User: The target is a metalloregulator ArsR/SmtB family transcription factor from Chloroflexota.

Target sequence: MNPVQLDADRLAAMLRALSNPVRLEIIRTLAHVGEQQCIDLTRETDLAQSTVSEHLRVLKDAGLIQPCGPGPRSGYCIRADALLWLKQALIAL

Starting nanobody, numbered sequentially along the chain: QVQLVETGGGLVQPGGSLRLSCTASGFTIDPWLMTWYRQAPGKQRELVAVISTSLNIRNYTDSVRGRFTISRDNTKNMVYLQMNSLKPEDTAVYYCNVWKDESWGQGTQVTVSS

Computed backbone of the complex, before any changes:
Amino acid sequence: MNPVQLDADRLAAMLRALSNPVRLEIIRTLAHVGEQQCIDLTRETDLAQSTVSEHLRVLKDAGLIQPCGPGPRSGYCIRADALLWLKQALIAL
Amino acid sequence: QVQLVETGGGLVQPGGSLRLSCTASGFTIDPWLMTWYRQAPGKQRELVAVISTSLNIRNYTDSVRGRFTISRDNTKNMVYLQMNSLKPEDTAVYYCNVWKDESWGQGTQVTVSS
Repeated sequence: MNPVQLDADRLAAMLRALSNPVRLEIIRTLAHVGEQQCIDLTRETDLAQSTVSEHLRVLKDAGLIQPCGPGPRSGYCIRADALLWLKQALIAL
Repeated sequence: QVQLVETGGGLVQPGGSLRLSCTASGFTIDPWLMTWYRQAPGKQRELVAVISTSLNIRNYTDSVRGRFTISRDNTKNMVYLQMNSLKPEDTAVYYCNVWKDESWGQGTQVTVSS
């Protein structure tokens, strides 16, 4: 892969999205199970649904996760390409 | 040395229950996501359940959702899988695992048969 050209705005947006322990735990969970696994985080956590939904919106807007699965109650999965980009951008610092 | 030892398997009738235990040694489970997998004869190992760290975010494969419950006890360095309403298709060797560990223990056999 070619060296990732540093996009400071994208990197900053991703880091802001990850600067929260709840969102870090969500990302660690989704990354662990892989992009093929779709998790309905509004049902599978001890957090209130409105709290989880806001965290998911922040991660999605940063391009770190994507909706997956069929229907309106689909879950979320990791965007493996975005996670790879982030890892490489951090190495380039 | 990282080791995960699975116990609690056995033979049970359909509709029965079992509680699997996973004892960790060589590390503390506190900062790590913990996972149960299973492998039926002739099939690939499949994810069954995952539990995150402080928030206890849980996920299950669809075939076990509502019947199985994953839990952890950091003070005992243990992970559990409570399996209720067992079905013949749950028959498999069950393994626990930790983030990035590519080695597998011997697992514990669960057999659901009348």

Model: Every structure and outcome here comes from computational prediction, and none is confirmed by experiment.

User: The first step changes the binder's Pro31 to Asp and Ser52 to Gln. Is this variant predicted to be the better binder?

Model: No, it is predicted worse, with no reliable placement on the target. In the parent, Pro31 in CDR1 makes a backbone hydrogen bond to the target's Arg28, and Ser52 in CDR2 hydrogen-bonds to its Glu25. Losing proline's rigidity could loosen the loop, or glutamine may be too long for serine's spot.

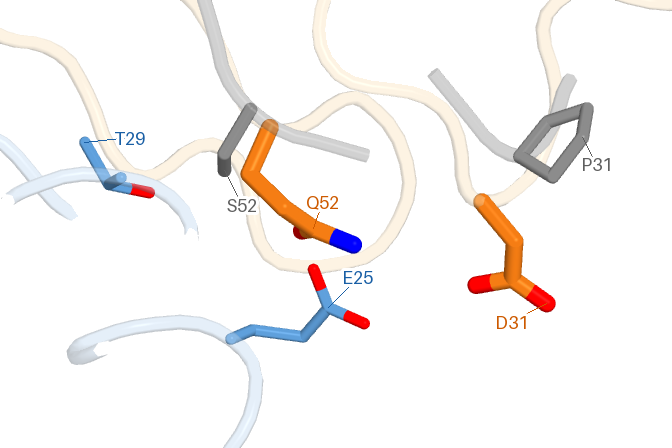
Pro31 to Asp and Ser52 to Gln near Glu25 and Thr29, with old side chains gray, new ones orange and target residues blue. Only one of the repeated predictions is pictured each time, with dashes for its possible hydrogen bonds; the text counts only contacts that most of the models share.

User: Does Val50 to Glu with Ile57 to Val, both in CDR2, favour binding or disfavour it?

Model: It is predicted to disfavour it. The parent's Val50 touches the target's Val33, and Ile57 lies against its Glu25 and Ile26, all on one helix. The variant's position is uncertain, but a charge beside Val33 and a shorter side chain at 57 could each weaken nonpolar contact.

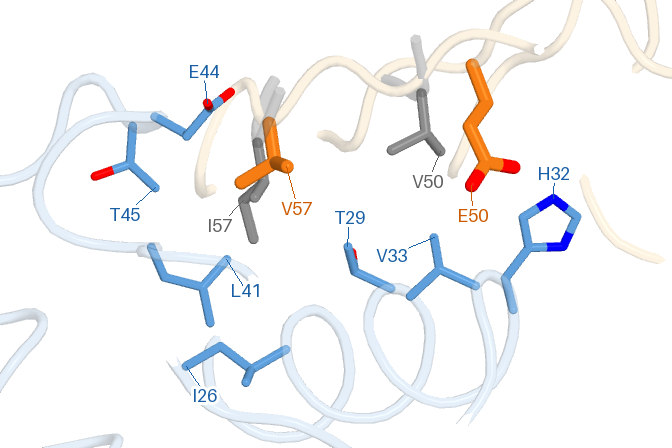
Val50 to Glu and Ile57 to Val, with the target's Ile26, Thr29 and Val33.

User: Would a variant with Leu55 to Ser and Asn56 to Thr be preferred over the parent?

Model: No, the parent is expected to bind better, and the variant has no dependable fit. Leu55 in CDR2 covers the target's Val22 and Glu25, whereas Asn56 only grazes the target. Small, polar serine probably leaves that patch uncovered, though the paired substitutions cannot be separated.

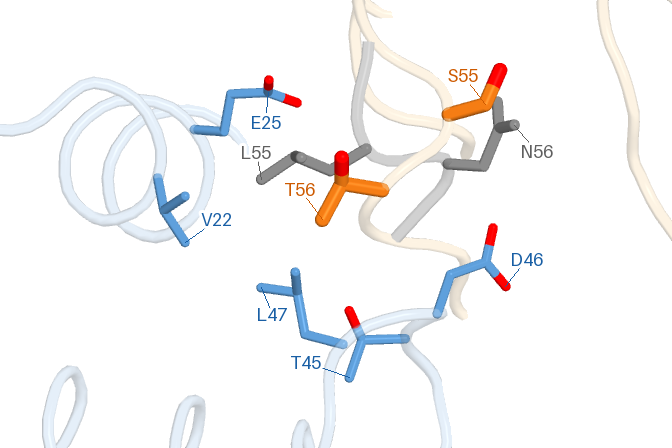
Leu55 to Ser and Asn56 to Thr, with the target's Val22, Glu25 and Asp46.

User: Should Ser54 to Thr and Leu55 to Ile go into the affinity-maturation round?

Model: Yes, they are predicted to boost binding, and this variant becomes the parent. Thr54 keeps serine's hydrogen bonds to the target's Glu25. Ile55 retains leucine's contacts, reaches the target's Leu47 and pairs its backbone with that of Asp46. The binder's Asn56 and Ile57 also settle against the target's Asp46 and Thr45, respectively. The two beta-branched side chains may shape CDR2 to fit this target loop.

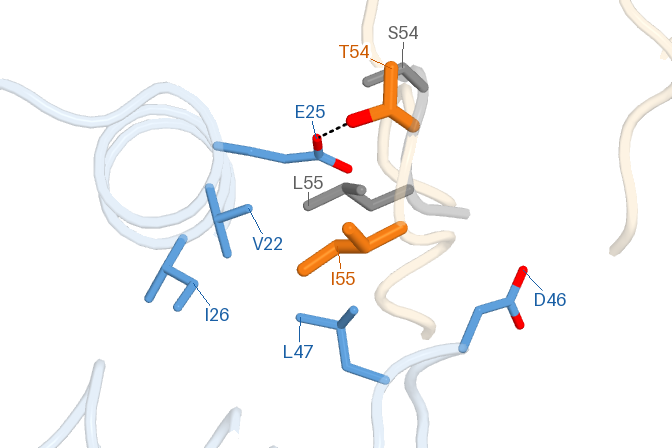
Ser54 to Thr and Leu55 to Ile, with the target's Val22, Glu25, Asp46 and Leu47.

User: With Ile55 to Arg and Ile57 to Leu, is the variant predicted to bind better?

Model: No, far worse, and no trustworthy complex emerges. The parent's Ile55 sits against the target's Val22 and Leu47, while Ile57 fits among its Glu25, Ile26, Thr29, Leu41 and Thr45. Arginine brings a long, charged chain to a largely nonpolar spot, and leucine branches differently, so either could spoil the fit.

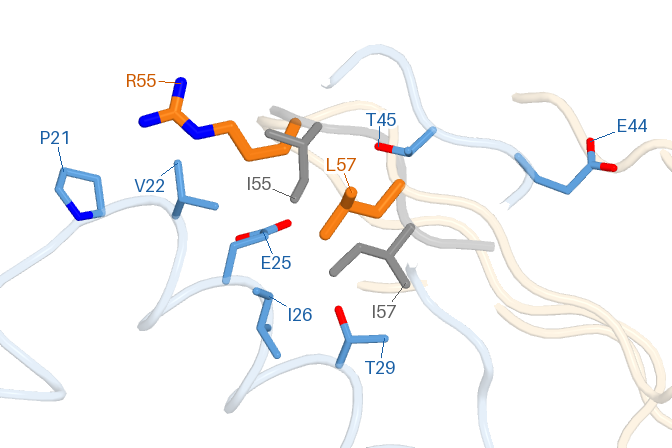
Ile55 to Arg and Ile57 to Leu, with the target's Val22, Glu25, Ile26 and Thr29.

User: What about Thr53 to Arg with Arg58 to Tyr: does that favour binding?

Model: It strongly disfavours it in the prediction, leaving the binding geometry unresolved. Thr53 in CDR2 hydrogen-bonds to the target's Glu25 through backbone and side chain. Arg58 pairs its backbone with the target's Glu44 and forms a salt bridge with Asp46. Tyrosine cannot supply that charge, and arginine at 53 may be too bulky despite complementing Glu25.

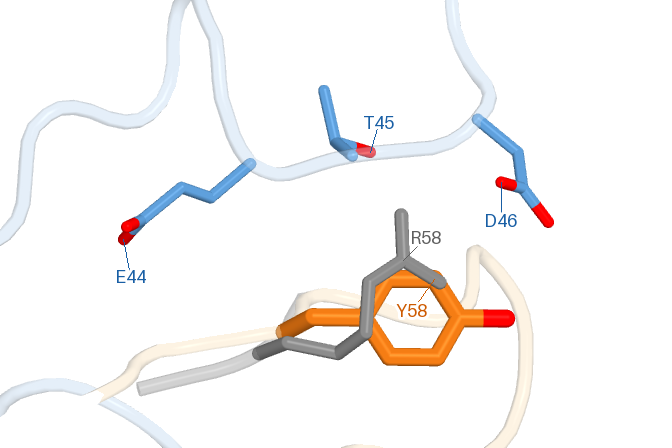
Arg58 to Tyr, with the target's Glu44, Thr45 and Asp46.

User: Would Ile55 to Gly with Asp101 to Ser be preferred for engaging the target?

Model: No, the parent is predicted to bind far better, and the variant cannot be placed reliably. Asp101 in CDR3 has no lasting contact with the target, so suspicion falls on glycine. It removes the side chain covering the target's Val22 and Leu47 and makes CDR2 more flexible.

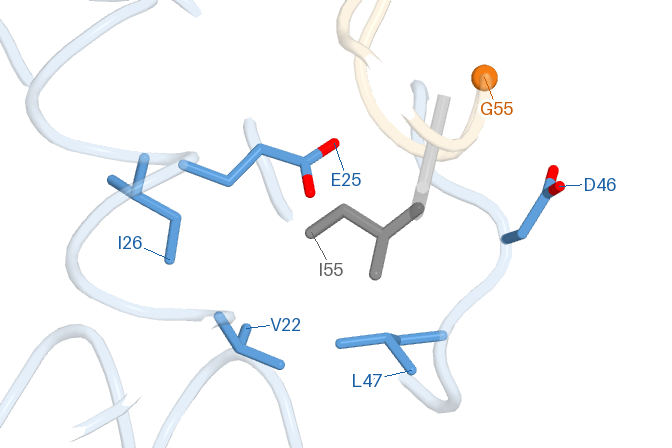
Ile55 to Gly, laid onto the parent's pose, with the target's Val22, Glu25 and Leu47.

User: Should Asn56 to Glu and Asn59 to Phe be taken into maturation?

Model: Yes, predicted binding improves, making this the new parent. Asn59 in CDR2 touches only the target's Ile39, whereas Phe59 spreads over Val33, Gln37 and Ile39. The binder's Val50 also gains contact with the target's His32. Glu56 trades a hydrogen bond to the target's Asp46 for a like charge nearby, which looks unhelpful, so the ring is the likelier source of the gain.

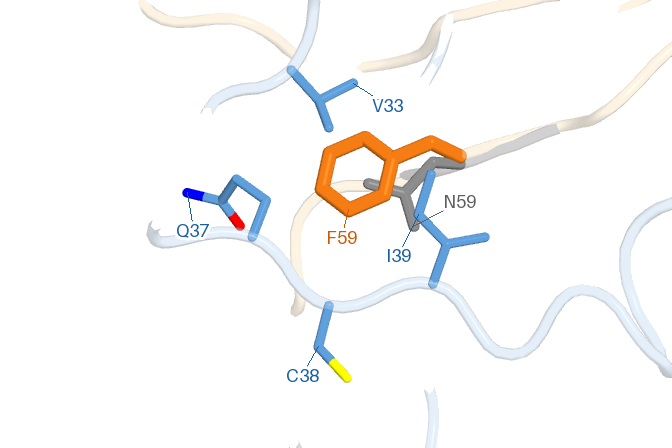
Asn59 to Phe, with the target's Val33, Gln37 and Ile39.

User: Is a variant with Ile57 to Val and Phe59 to Trp predicted to be the better binder?

Model: No, it is predicted far worse. Val57 keeps the target's Thr29, Leu41 and Thr45 but no longer reaches Glu25 and Ile26. Trp59 meets the same residues as phenylalanine. In CDR1, Leu33 loses the target's Arg28, and Thr35 touches His32 without its hydrogen bond. An underfilled site at 57 or a larger ring at 59 may shift the binder.

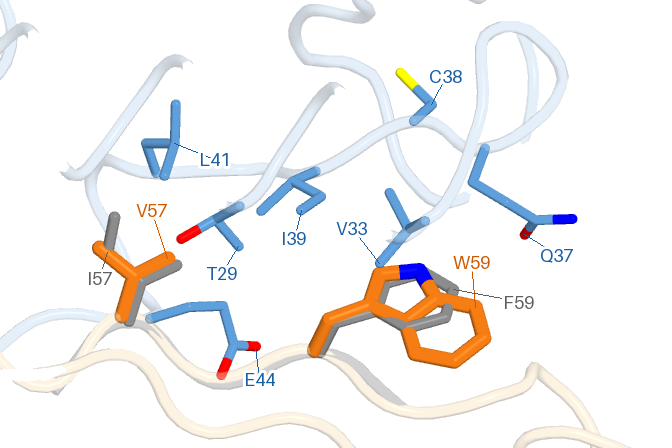
Ile57 to Val and Phe59 to Trp, with the target's Thr29, Val33, Ile39 and Leu41.

User: Does Thr54 to Gly with Arg58 to Tyr favour binding or disfavour it?

Model: It heavily disfavours predicted binding. Gly54 loses the backbone hydrogen bond to the target's Glu25. Tyr58 keeps the backbone pairing with Glu44 and lies along that loop, but replaces the Asp46 salt bridge with a hydrogen bond. Ile55 also loses its backbone bonds to Glu25 and Asp46. CDR2 seems to loosen, and a salt bridge from the framework's Arg65 to the target's Glu44 does not make up for it.

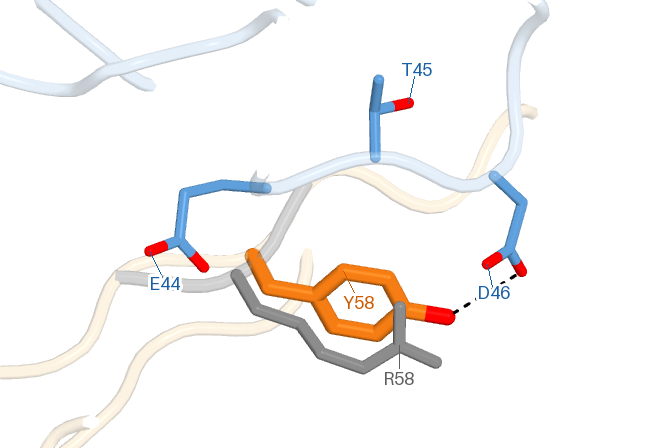
Arg58 to Tyr, with the target's Glu44, Thr45 and Asp46.

User: Would the variant with Thr35 to Val and Phe59 to Leu be preferred over the parent?

Model: No, the parent is expected to bind much better, and the variant's placement is unreliable. Valine resembles threonine in shape but lacks the hydroxyl that bonds to the target's His32. Leucine lacks the flat ring that spans its Val33, Gln37 and Ile39. Either loss could matter.

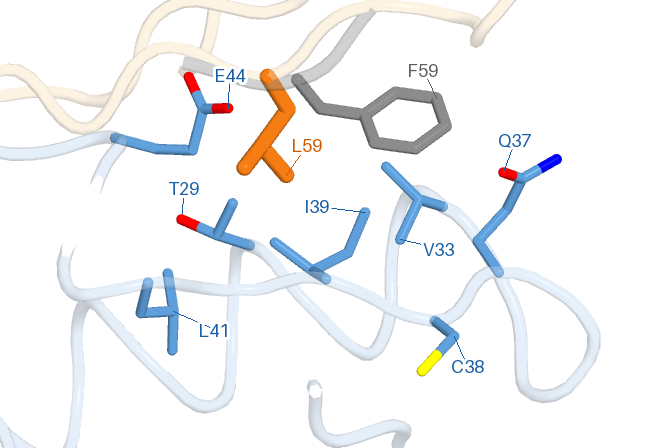
Phe59 to Leu, with the target's Val33, Gln37 and Ile39.

User: Should Ile55 to Leu and Arg58 to Ala go into the maturation round?

Model: No, they are predicted to undermine binding severely. Leu55 keeps the target's Val22 and Glu25 but gives up Leu47 and the backbone bond to Asp46. Ala58 only brushes Glu44, with neither arginine's backbone pairing nor its salt bridge. Even Glu56 no longer sits near Asp46, suggesting that CDR2 peels away from the target loop.

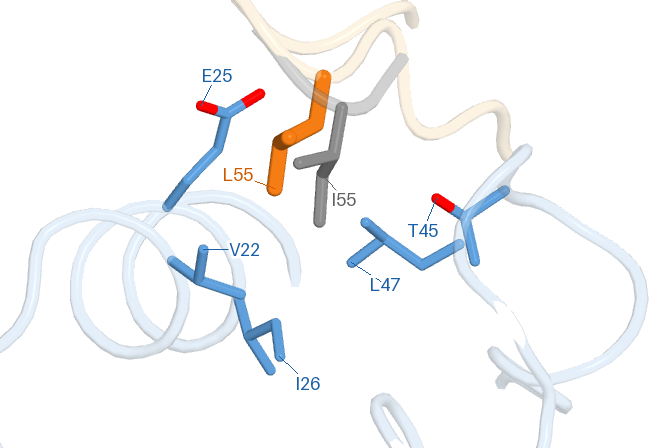
Ile55 to Leu, with the target's Val22, Glu25 and Leu47.

User: Are Leu33 to Met and Thr35 to Asn, in CDR1, predicted to give a better binder?

Model: No, it is predicted comparable, so the parent stays. Met33 lies against the target's Arg28, Thr29 and His32 as leucine does, and Asn35 preserves the hydrogen bond to His32. Arg28 loses its bond to the binder's Pro31 but gains contact with Trp99. Both replacements appear able to do the old jobs.

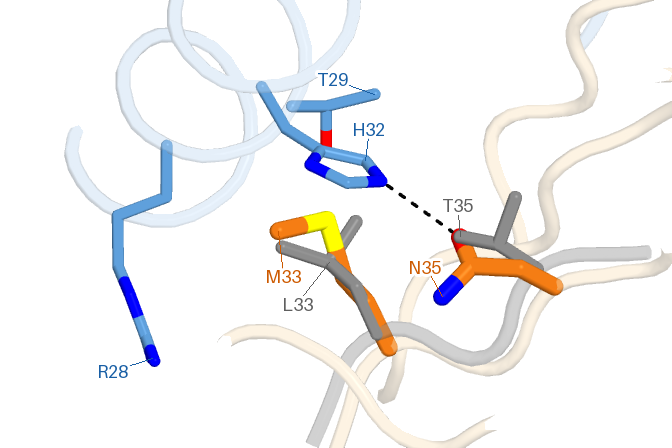
Leu33 to Met and Thr35 to Asn, with the target's Arg28, Thr29 and His32.

User: Does Thr54 to Ser with Phe59 to Tyr help binding or hinder it?

Model: It is predicted to hinder it. Ser54 adds a side-chain hydrogen bond to the target's Glu25, which Thr54 lacks in this parent. Tyr59 keeps phenylalanine's contacts and adds a hydrogen bond to Gln37. The contacts do not explain the decline, but extra hydrogen bonds need not pay when the same groups can bond to water.

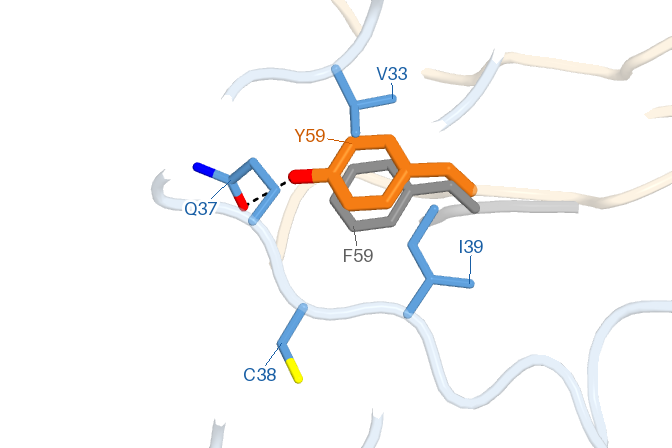
Phe59 to Tyr, with the target's Val33, Gln37 and Ile39.

User: Would Thr35 to Ser with Ile55 to Val engage the target better than the parent?

Model: No, the prediction prefers the parent. Ser35 still hydrogen-bonds to the target's His32, and Val55 still touches its Val22, Glu25 and Leu47. However, Asp46 loses both its backbone bond to the binder's position 55 and its salt bridge with Arg58. Valine may be too short to seat CDR2 as isoleucine does.

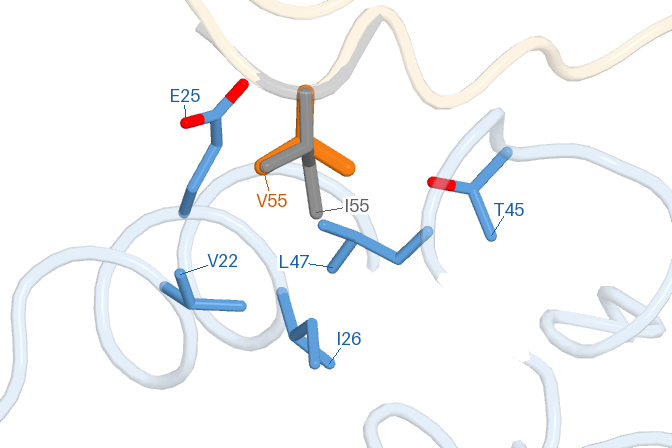
Ile55 to Val, with the target's Val22, Glu25 and Leu47.

User: Do Ile55 to Asn and Phe59 to Leu belong in the maturation round?

Model: No, predicted binding falls sharply, with no credible arrangement on the target. Asparagine puts a polar amide where isoleucine meets the target's Val22 and Leu47, and leucine removes the ring over Val33 and Ile39. Both nonpolar anchors are probably weakened together.

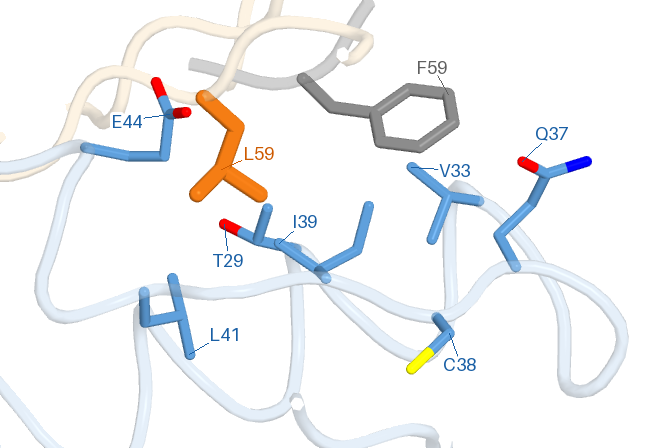
Phe59 to Leu, with the target's Val33, Gln37 and Ile39.

User: Is the variant with Ile55 to Gly and Phe59 to Asn predicted to bind better?

Model: No, it is predicted far worse, and where it sits is uncertain. Asparagine at 59 reaches only the target's Ile39 in the starting design, so returning to it likely forfeits Val33 and Gln37. Glycine meanwhile offers Val22 and Leu47 no side chain at all.

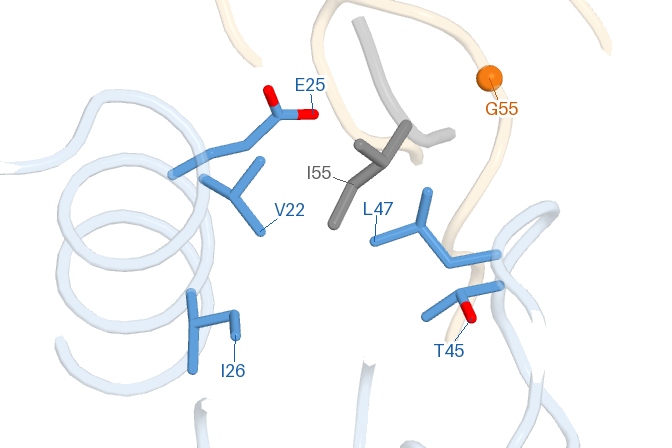
Ile55 to Gly, laid onto the parent's pose, with the target's Val22, Glu25 and Leu47.

User: Does Leu33 to Ile with Trp99 to Glu favour binding or disfavour it?

Model: It favours predicted binding, and the variant becomes the parent. Trp99 in CDR3 has by now no stable target contact, whereas Glu99 forms a salt bridge with the target's Arg28. Ile33 keeps leucine's contacts with Arg28, Thr29 and His32, and the binder's Ser52 gains Thr29. The charge pair is a plausible cause, though isoleucine may contribute.

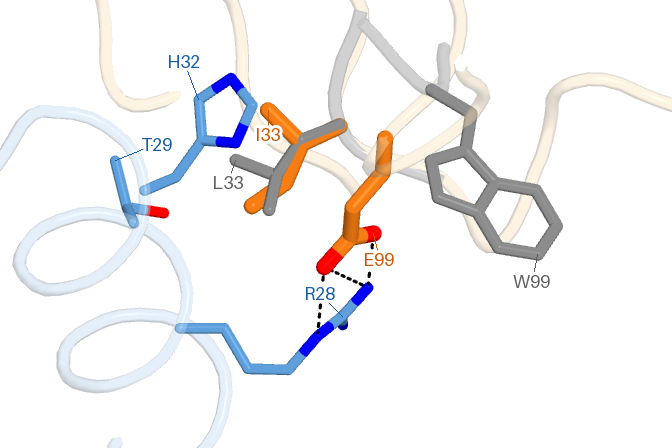
Leu33 to Ile and Trp99 to Glu, with the target's Arg28, Thr29 and His32.

User: Would a variant with Ile57 to Val and Phe59 to Leu be preferred over this parent?

Model: No, the parent is predicted to bind far better. Ile57 nestles among the target's Glu25, Ile26, Thr29, Ile39, Leu41 and Thr45, but Val57 touches only Glu44. Leu59 keeps Ile39 while trading Val33 and Gln37 for Thr29 and Glu44. The binder's Val50 loses Val33, and Ile55 loses its backbone bond to Asp46. The smaller side chains seem to let CDR2 slide out of place.

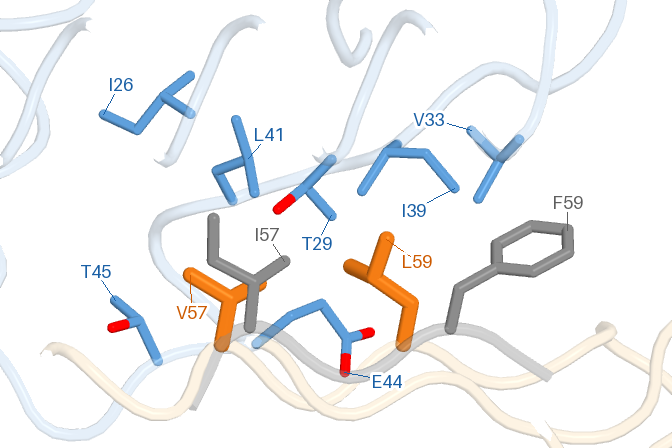
Ile57 to Val and Phe59 to Leu, with the target's Ile26, Thr29, Val33, Ile39 and Glu44.

User: Which design is best overall, and what does this target want from a binder?

Model: The best carries Leu33 to Ile, Ser54 to Thr, Leu55 to Ile, Asn56 to Glu, Asn59 to Phe and Trp99 to Glu. It is predicted to bind far better than the start, with a confidently modelled interface.

Final sequence: QVQLVETGGGLVQPGGSLRLSCTASGFTIDPWIMTWYRQAPGKQRELVAVISTTIEIRFYTDSVRGRFTISRDNTKNMVYLQMNSLKPEDTAVYYCNVEKDESWGQGTQVTVSS

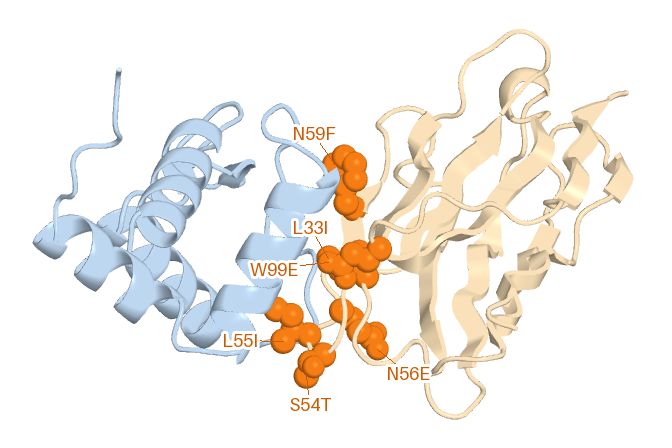
The final complex, with the target pale blue, the binder pale orange and side chains that differ from the start as orange spheres.

The predictions favour a CDR2 that spans the target's helix and neighbouring loop. Its nonpolar anchors are isoleucine at 55 against Val22 and Leu47, isoleucine at 57 among Ile26, Thr29 and Leu41, and phenylalanine at 59 over Val33 and Ile39. Small hydroxyl-bearing residues at 52 to 54 surround the target's Glu25, while Arg58 pairs with the Glu44 backbone and the Asp46 charge.

Outside CDR2, they favour a nonpolar side chain at 33, a hydrogen-bonding one at 35 for the target's His32, and glutamate at 99 facing its Arg28. Glu56 appears tolerated, with no sign that it helps.

They disfavour shrinking or polarising the anchors, placing glycine at 54 or 55, and giving up the charge at 58. Even close relatives, such as valine at 57 or tyrosine at 59, appear only in variants predicted to bind worse. Because the substitutions come in pairs, each single-position preference remains an inference.